# An antibody Fv against a (2Fe-2S) ferredoxin domain-containing protein

The target was a (2Fe-2S) ferredoxin domain-containing protein from Comamonadaceae.

Target sequence: MKLETFKFKRIVVVCADCEDRSDGPRHLSSKSATKELRRLSADSPVRARVTRTRCLGLCPHKALAAVALGESLPAMSAEMDDEADLRVLARYAFGPDGVKR

Starting Fv, numbered sequentially along each chain: VH: QVQLVQSGAEVKKPGASVKVSCKAFGYTFTDYIIHWVRQAPGQGLEWVGWIGPSSGNANYAQKFQGRVTMTRDTSISTAYMELSRLRSDDTAVYYCAREEGVSAFLSIWGQGTMVTVSS VL: DIQMTQSPSSVSASVGDRVTIACRASESSFSFPNWYQQRPGKAPQLLIYANSYLQSGVPSRFSGSGSGTDFTLTINSLQPEDFATYYCQQFVYKTSTFGGGTKLEIK

Here is the predicted structure of the unmutated complex.
């Protein structure tokens, strides 16, 4: 096996299981949040991948879990309630400040 | 083609309430956060708050907490801002604006709604 | 809460001049400012987003720069249509804040 350079410098992983919990998110779905984060990443100067995954082990109360990580980007978890929380996460993961870490 | 159209000018007495509407055209209303920004005559821009049209959640500047309510009707692509217990220093032009991008820039602005509060 | 301090509050300049407007945040954040132009009697218009990116249709004589807490808008070779009021704005966490504005006057 040969290791190769990965083309995406940022990855955001959205929990696919959070909405199955009785105390899951009220205002976001995993699919809609992923779609919005992908749209926001398209305007970013960094190449980013947004994907969904099984339980992240965070289980936030009435919120959707996600993790952002990447090259020179400290891994951070997010517990998102609404559209504005998506933008906070996107600013960290895809914004100019995120690149300079 | 993308635009925000606001309701007409209002004249109110102190203690009354006003509700300003902002109708979206040419885009999917629920995809973008709507901000409200006001400008008193001769003064600068002052952020009032935002509403998420998908969730219905809103967040307000501390100055307006307890007096402002932001709502929306997704069936007619319209956002609303209601300001209660009006006083003369609430006299201003009230704008709605659409948030975009990672930096939360306001690319599309409504034409503004003049609200005059006079005793 | 982040405050945005804009300076100067007004500036008189001639056509062809270079003008620099400063915006200072009360603390550093993950966000970069946006800049708006407002002509008398009109709604504000986006000029620059995310510190240095020009909005579509904005002339290249406008530029933005800065980092940390200190940001600037520069107008190279001032034109008659540039006499307006300019605002910086930053969105941090869930709140937005505008600078106090800078009025650019002829002469």
């Amino acid at each position: 096996m040969k290791l190769e350079t990965f083309k995406f410098k940022r990855i955001v992983v959205v929990c696919a299981d959070c909405e199955d919990r009785s105390d899951g998110p009220r205002h976001l779905s995993s699919k809609s949040a992923t779609k919005e984060l992908r749209r926001l990443s398209a305007d970013s100067p960094v190449r980013a991948r947004v994907t969904r995954t099984r339980c992240l082990g965070l289980c936030p109360h009435k919120a959707l879990a996600a993790v952002a990580l990447g090259e020179s980007l400290p891994a951070m978890s997010a517990e998102m309630d609404d559209e504005a929380d998506l933008r906070v996460l996107a600013r960290y993961a895809f914004g100019p400040d995120g690149v300079k870490r | 083609q993308v635009q925000l159209v606001q309701s007409g000018a209002e004249v109110k007495k102190p203690g009354a309430s006003v509700k300003v509407s902002c109708k979206a055209f040419g885009y999917t209303f629920t995809d973008y956060i709507i901000h409200w920004v006001r400008q008193a005559p001769g003064q600068g821009l002052e952020w009032v708050g935002w509403i998420g049209p998908s969730s219905g959640n809103a967040n307000y500047a501390q100055k307006f907490q307890g007096r402002v309510t932001m709502t929306r009707d997704t069936s007619i692509s319209t956002a609303y801002m209601e300001l209660s217990r009006l006083r003369s220093d609430d006299t201003a032009v009230y704008y709605c604006a659409r948030e975009e991008g990672v930096s939360a820039f306001l690319s599309i602005w409504g034409q503004g709604t003049m609200v005059t509060v006079s005793s | 809460d982040i405050q945005m301090t804009q300076s100067p509050s007004s500036v008189s300049a001639s056509v062809g001049d270079r003008v620099t407007i400063a915006c200072r945040a009360s603390e550093s954040s993950f966000s970069f400012p946006n800049w708006y132009q407002q002509r008398p009697g009109k709604a504000p218009q986006l000029l620059i987003y995310a510190n240095s990116y020009l909005q579509s249709g904005v002339p290249s004589r406008f530029s933005g720069s800065g980092s940390g807490t200190d940001f600037t808008l520069t107008i190279n070779s001032l034109q008659p249509e540039d006499f307006a009021t300019y605002y910086c704005q930053q969105f941090v966490y869930k709140t937005s804040t505008f600078g106090g504005g800078t009025k650019l006057e002829i002469k």

All structures and changes in binding described here were computed, not measured.

## Heavy CDRs and light CDR-L1

The first variant combined heavy E99→D with light F32→W, and the predicted verdict was reduced binding relative to the start. Heavy E99, in CDR-H3, had formed a salt bridge with target R87, while light F32, in CDR-L1, had rested against target P96 and D97. Aspartate keeps the charge with less reach, and tryptophan needs more room. Either could have mattered, but the variant had no reliable pose to inspect. The start remained the running best.

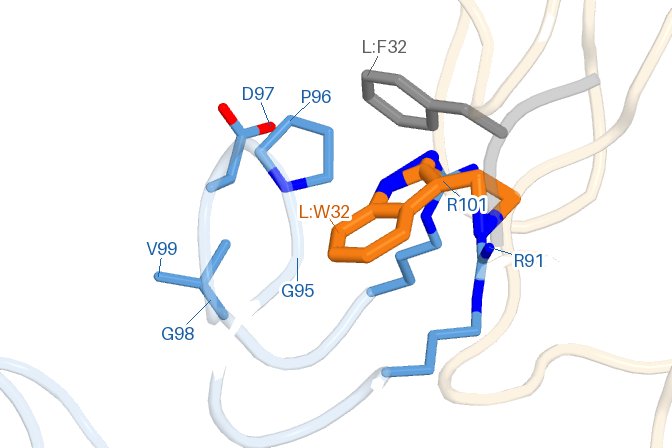
Light F32→W near target P96 and D97, with the old side chain gray, the new one orange and target residues blue. The close-ups each come from a single predicted structure, whose polar contacts are dashed; the text goes by what most predictions agree on, which may be fewer bonds.

Heavy G52→R with heavy V102→Q was computed to bind more weakly. Heavy G52, in CDR-H2, had only grazed target E83, and heavy V102, in CDR-H3, had packed against target A90 and made a backbone hydrogen bond to target R91. An arginine near a glutamate looks attractive, but a glycine site may have no room for one. With no dependable model of the complex, crowding remained a guess.

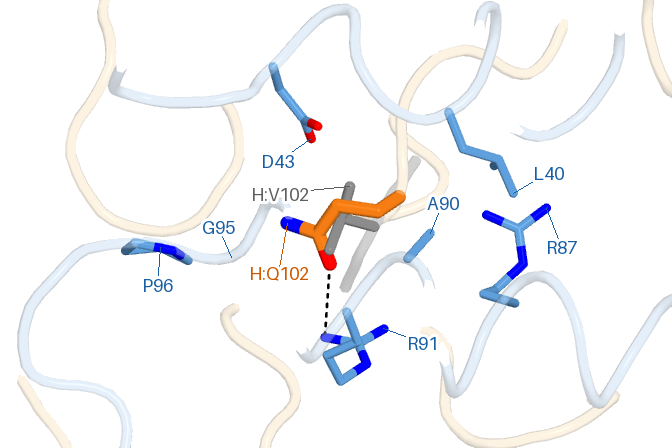
Heavy V102→Q near target L40, A90 and R91.

With heavy G101→N and light F32→Y, predicted binding moved upward. Where the CDR-H3 glycine had made only faint contact, asparagine packed against target L40 and hydrogen-bonded to target D43 and R87, as suits an amide that can both donate and accept. Light Y32 lay against target D97 and R101, with a backbone hydrogen bond to the former. The pose also shifted, and heavy D31 gained a salt bridge to target R39, so neither replacement could take sole credit. Both entered the running best.

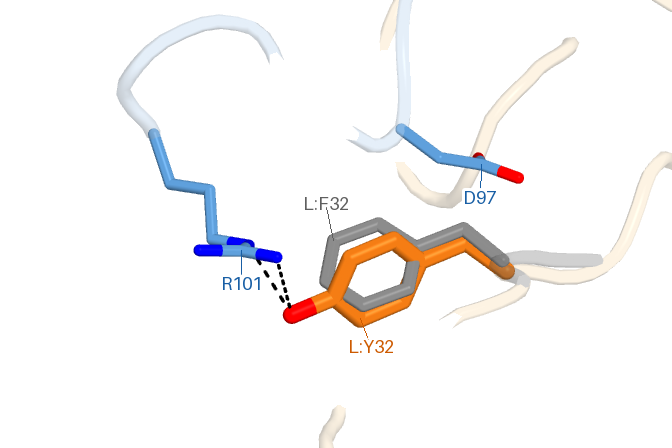
Light F32→Y beside target D97 and R101, with the earlier binder laid onto the variant's pose.

## Light CDR-L3

The variant carrying light F91→V and light K94→Y was predicted to bind worse than the running best. Valine still touched target R91, as phenylalanine had. The lysine had formed salt bridges with target D82 and D85; tyrosine instead packed against target A84, D85 and V88 and hydrogen-bonded to that aspartate. Extra packing may have been a poor exchange for a positive charge beside two acids, although the second replacement and a shifted pose clouded the comparison.

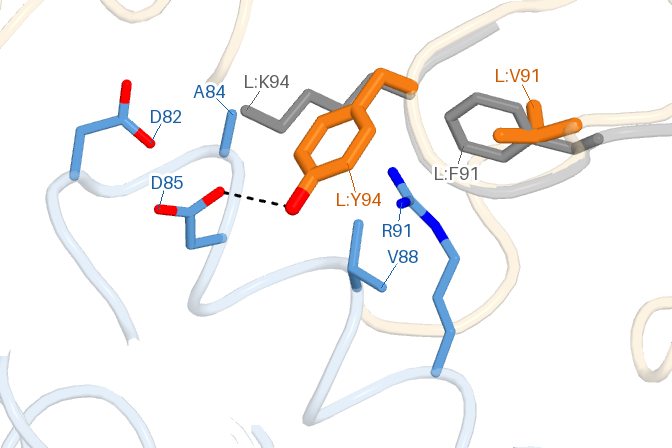
Light K94→Y and light F91→V with target D82, A84, D85, V88 and R91.

## The CDR-H3 tip and light-chain loops

For heavy V102→T with light F30→P, the modelled verdict was sharply reduced binding. In the running best, heavy V102 sat among target L40, D43, A90, F94 and G95, a largely nonpolar site, and light F30 leaned on target Y92. Threonine resembles valine in shape but brings a hydroxyl that is costly to bury, while proline removes an aromatic ring and constrains CDR-L1. Both were plausible penalties, though the variant could not be placed confidently.

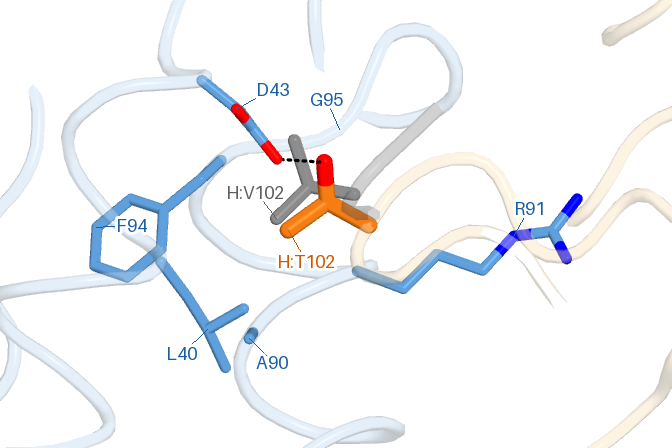
Heavy V102→T among target L40, D43, A90, F94 and G95.

Much weaker binding was computed for heavy V102→Y with light Y32→K. No trustworthy pose emerged. Tyrosine may have been too large for the valine's site. Lysine removed the ring that had lain against target D97 and R101, and its charge could have been repelled by the arginine even while attracted to the aspartate.

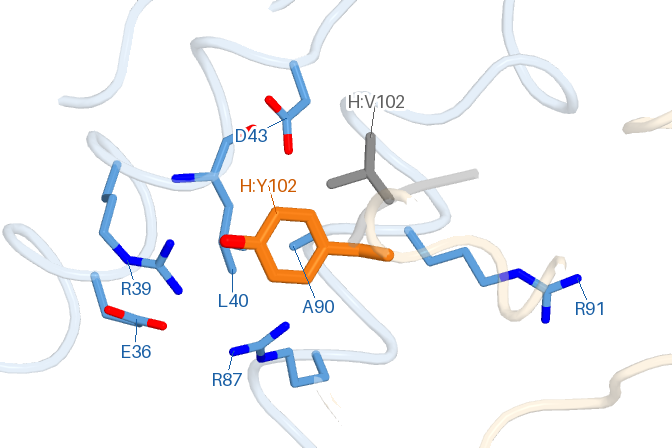
Heavy V102→Y near target L40, D43 and A90, with the variant laid onto the earlier design's pose.

Heavy V102→K with light A50→V sent predicted binding downward. The lysine gave up the valine's packing and merely brushed target R91, G95 and P96, consistent with a charged group avoiding a nonpolar site. In CDR-L2, light V50 exchanged alanine's contact with target P96 for packing against target D97 and a backbone hydrogen bond to target K100. Light F30 also lost touch with target Y92. Neither replacement was kept.

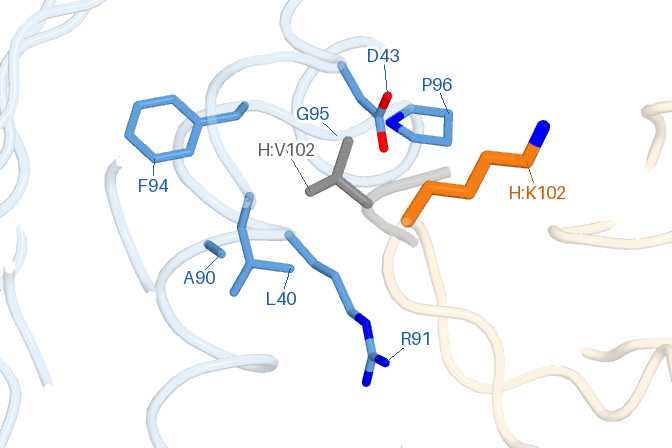
Heavy V102→K with target L40, A90, R91, F94, G95 and P96.

## Around target R91 and A84

Compared with the running best, light Y32→F with light F91→I was predicted to bind about equally well. Phenylalanine stayed against target D97 and made a backbone hydrogen bond to target R91, which the isoleucine scarcely reached. Elsewhere, heavy S54 gained contact with target E83 as heavy D31 lost its salt bridge to target R39. Gains and losses may have balanced, and the running best stood.

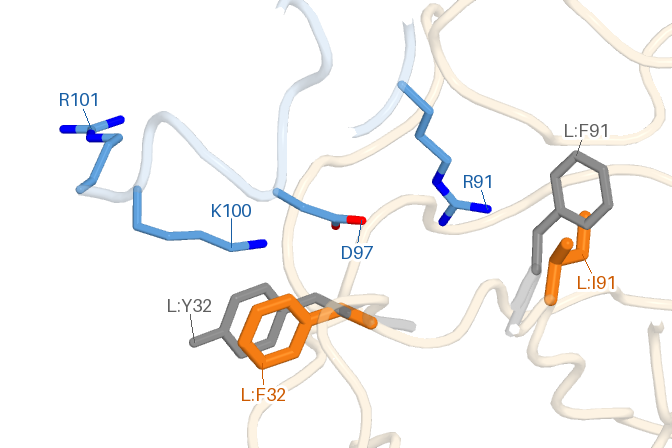
Light Y32→F and light F91→I with target R91, D97, K100 and R101.

The computed verdict on heavy W50→Y with light F91→L was improved binding. Tyrosine, in CDR-H2, packed against target A84 just as tryptophan had, and leucine kept the contact with target R91, so the direct contacts did not explain the gain. Smaller side chains may have let neighboring loops settle: heavy I33 now met target A84 and heavy S55 met target H27, although heavy D31 let go of target R39. Both replacements were carried forward.

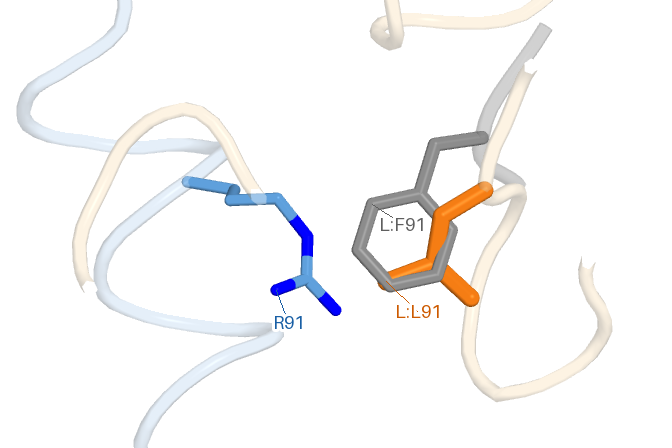
Light F91→L beside target R91.

Computed binding was essentially unaltered by heavy N101→G with light L91→V. Glycine surrendered the asparagine's packing against target L40 and its hydrogen bond, by then to target R39. Valine maintained contact with target R91. Heavy E99 gained a salt bridge to target R87, which may have offset the losses. The pair was not adopted.

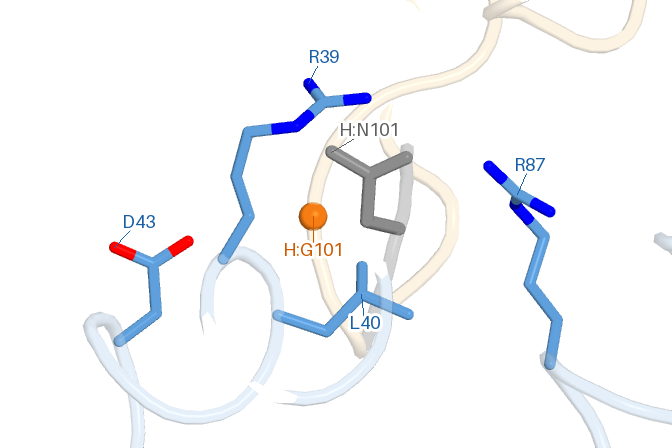
Heavy N101→G near target R39, L40, D43 and R87.

## The heavy chain at target D81 to E83

For heavy N57→G with heavy E99→S, the predicted direction of binding was steeply downward. Heavy N57, in CDR-H2, had hydrogen-bonded to target D81 and D82, and heavy E99 had paired with target R91 in the running best. Glycine has no side chain to offer, and serine is short and uncharged. Removing two polar anchors together was a likely cause, but no reliable pose was available to check it.

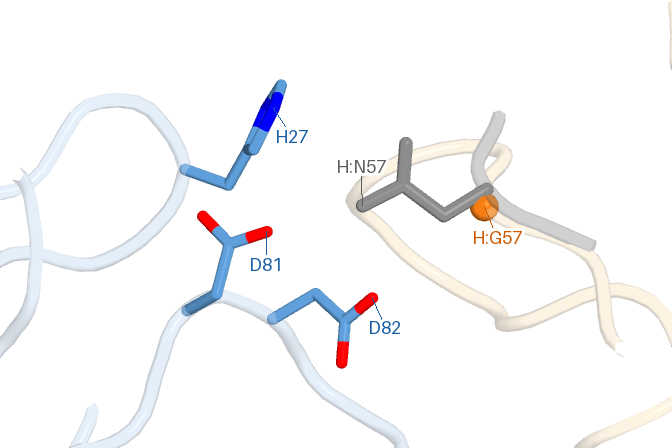
Heavy N57→G near target H27, D81 and D82, with the variant laid onto the earlier design's pose.

The variant with heavy I33→R and heavy N57→Y was predicted to bind far worse than the running best. The isoleucine, in CDR-H1, had packed against target A84 and R87. Arginine formed a salt bridge with target E83 but also brought its positive charge close to target R87. Heavy Y57 retained a hydrogen bond to target D82, while heavy Y50, S54 and S55 each lost a contact. Repulsion and a disturbed CDR-H2 may have outweighed the new salt bridge.

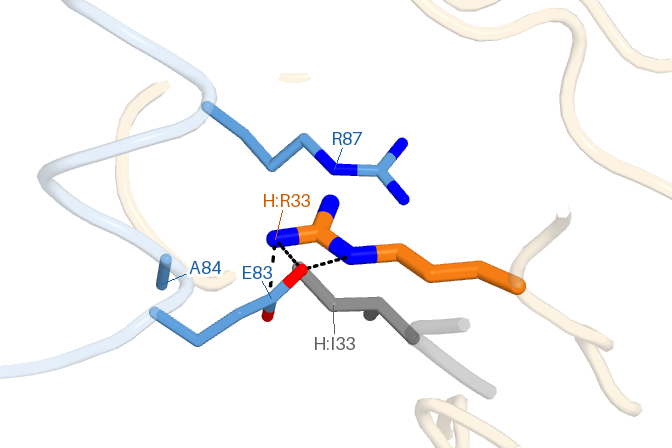
Heavy I33→R with target E83, A84 and R87.

The predicted verdict on heavy S55→L with heavy N57→Y was roughly unchanged binding. Leucine lost the serine's side-chain hydrogen bond to target E83 but kept the backbone one and packed against that residue. Tyrosine gave up the bonds to target D81 and D82 and took over the contact with target H27. Its tolerance here pointed toward heavy R33 as the larger problem in the previous variant, without proving it. The running best was retained.

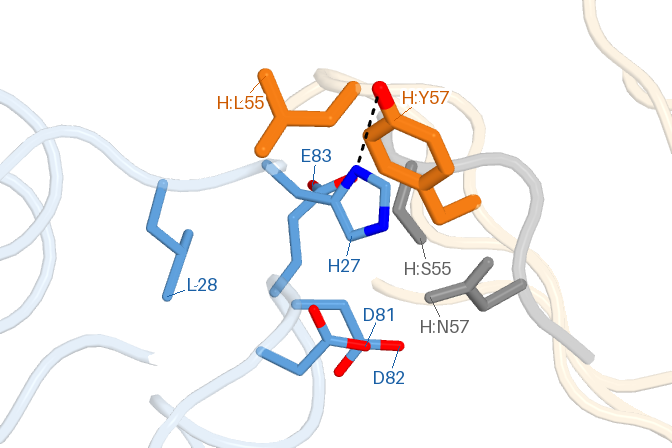
Heavy S55→L and heavy N57→Y with target H27, D81, D82 and E83.

## CDR-H3 and the margins of the interface

Heavy N101→G with light P33→L was computed to bind much more tightly, and it became the running best. The direct contacts did not explain this: glycine lost the hydrogen bond to target R39, and neither residue at light position 33 touched the target steadily. Elsewhere, heavy E99 regained target R87 and heavy Y32 packed against target R39. Since the same glycine had brought no gain alongside light L91→V, replacing the rigid proline may have helped by relaxing CDR-L1, but that replacement was never tested alone.

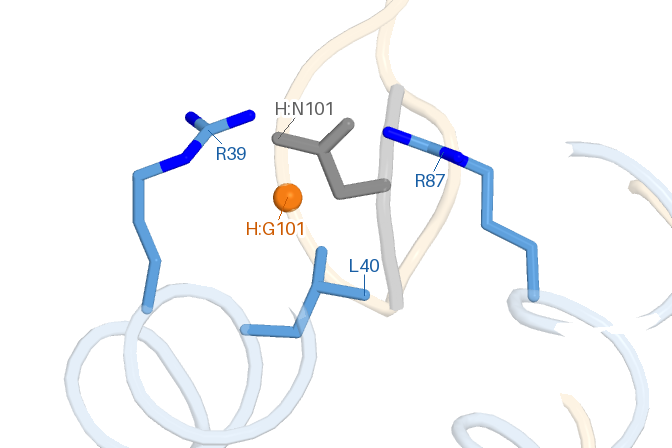
Heavy N101→G near target R39, L40 and R87.

Predicted binding fell a long way with heavy P53→R and heavy A104→Q. The proline, in CDR-H2, had only skimmed target E83, as the alanine, in CDR-H3, had skimmed target R91. The variant gave no convincing pose. These compact residues may have supported loop shape or occupied spaces too tight for long polar side chains, so sparse contact was no assurance of room.

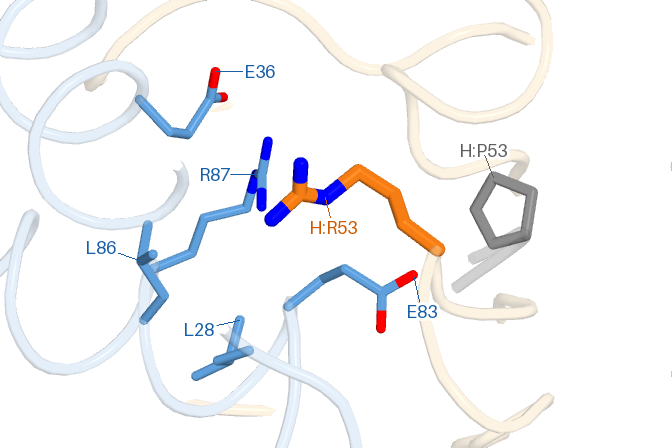
Heavy P53→R near target L28, E36, E83, L86 and R87, with the variant laid onto the earlier design's pose.

Light Y32→F with light Y49→H was judged about equivalent to the running best in predicted binding. Phenylalanine still lay against target P45, G95 and P96 but lost contact with target F94, including the tyrosine's hydrogen bond to its backbone. This suggested that the ring mattered more than the hydroxyl. Light Y49, in the framework, had hardly reached target D43, and histidine made no lasting contact. Neither replacement was kept.

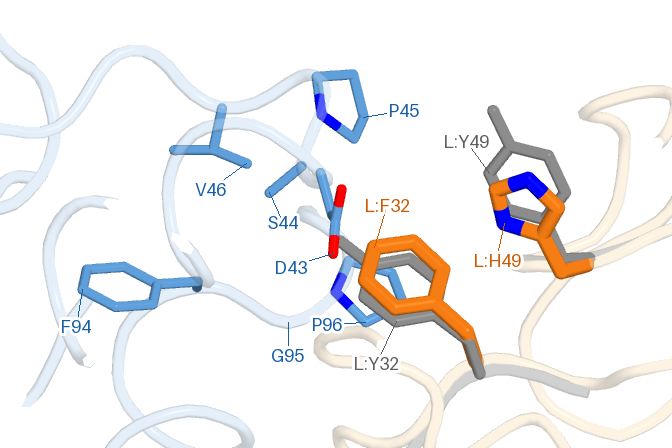
Light Y32→F and light Y49→H with target D43, P45, F94, G95 and P96.

## The whole interface

The overall best design carried heavy W50→Y and light F32→Y, P33→L and F91→L, with heavy position 101 back at its starting glycine. It was predicted to bind far better than the start, and its interface was modelled with confidence.

Final sequence: VH: QVQLVQSGAEVKKPGASVKVSCKAFGYTFTDYIIHWVRQAPGQGLEWVGYIGPSSGNANYAQKFQGRVTMTRDTSISTAYMELSRLRSDDTAVYYCAREEGVSAFLSIWGQGTMVTVSS VL: DIQMTQSPSSVSASVGDRVTIACRASESSFSYLNWYQQRPGKAPQLLIYANSYLQSGVPSRFSGSGSGTDFTLTINSLQPEDFATYYCQQLVYKTSTFGGGTKLEIK

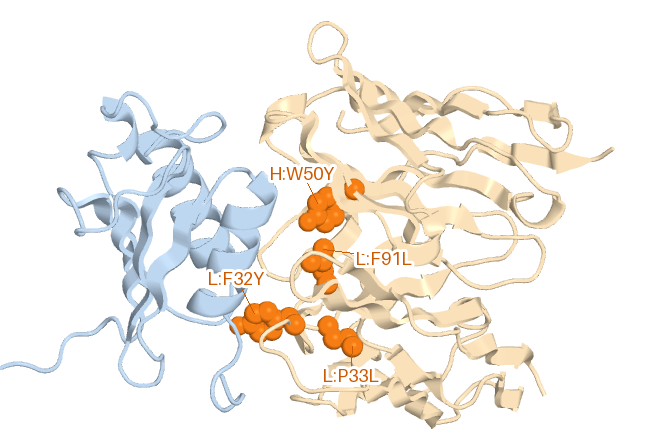
The final complex, with the target pale blue, the binder pale orange and side chains that differ from the start as orange spheres.

Because replacements always came in pairs, preferences at single positions remained inferences. In CDR-H3, the predictions favored a compact nonpolar side chain at heavy 102, against target A90 and F94, and a glutamate at heavy 99 that could reach target R87. Along the target's acidic stretch, they favored a positive light K94 beside target D85, nonpolar heavy I33 against target E83 and R87, and aromatic heavy Y50 on target A84. Heavy S54, S55 and N57 supplied hydrogen bonds there, although packing could substitute for some.

Elsewhere on the light chain, the predictions favored tyrosine or phenylalanine at 32 against target P45, G95 and P96, with leucine in place of proline at 33. Light F30 and Y93 added aromatic packing against target Y92 and V88 respectively, and a medium-sized nonpolar residue at light 91 suited target R91.

The predictions disfavored variants that put polar, charged or bulky residues at heavy 102, shortened heavy E99, removed the charge of light K94, or set an arginine against target R87. They also went against variants with long side chains at heavy 52, 53 and 104, proline at light 30, or tryptophan or lysine at light 32.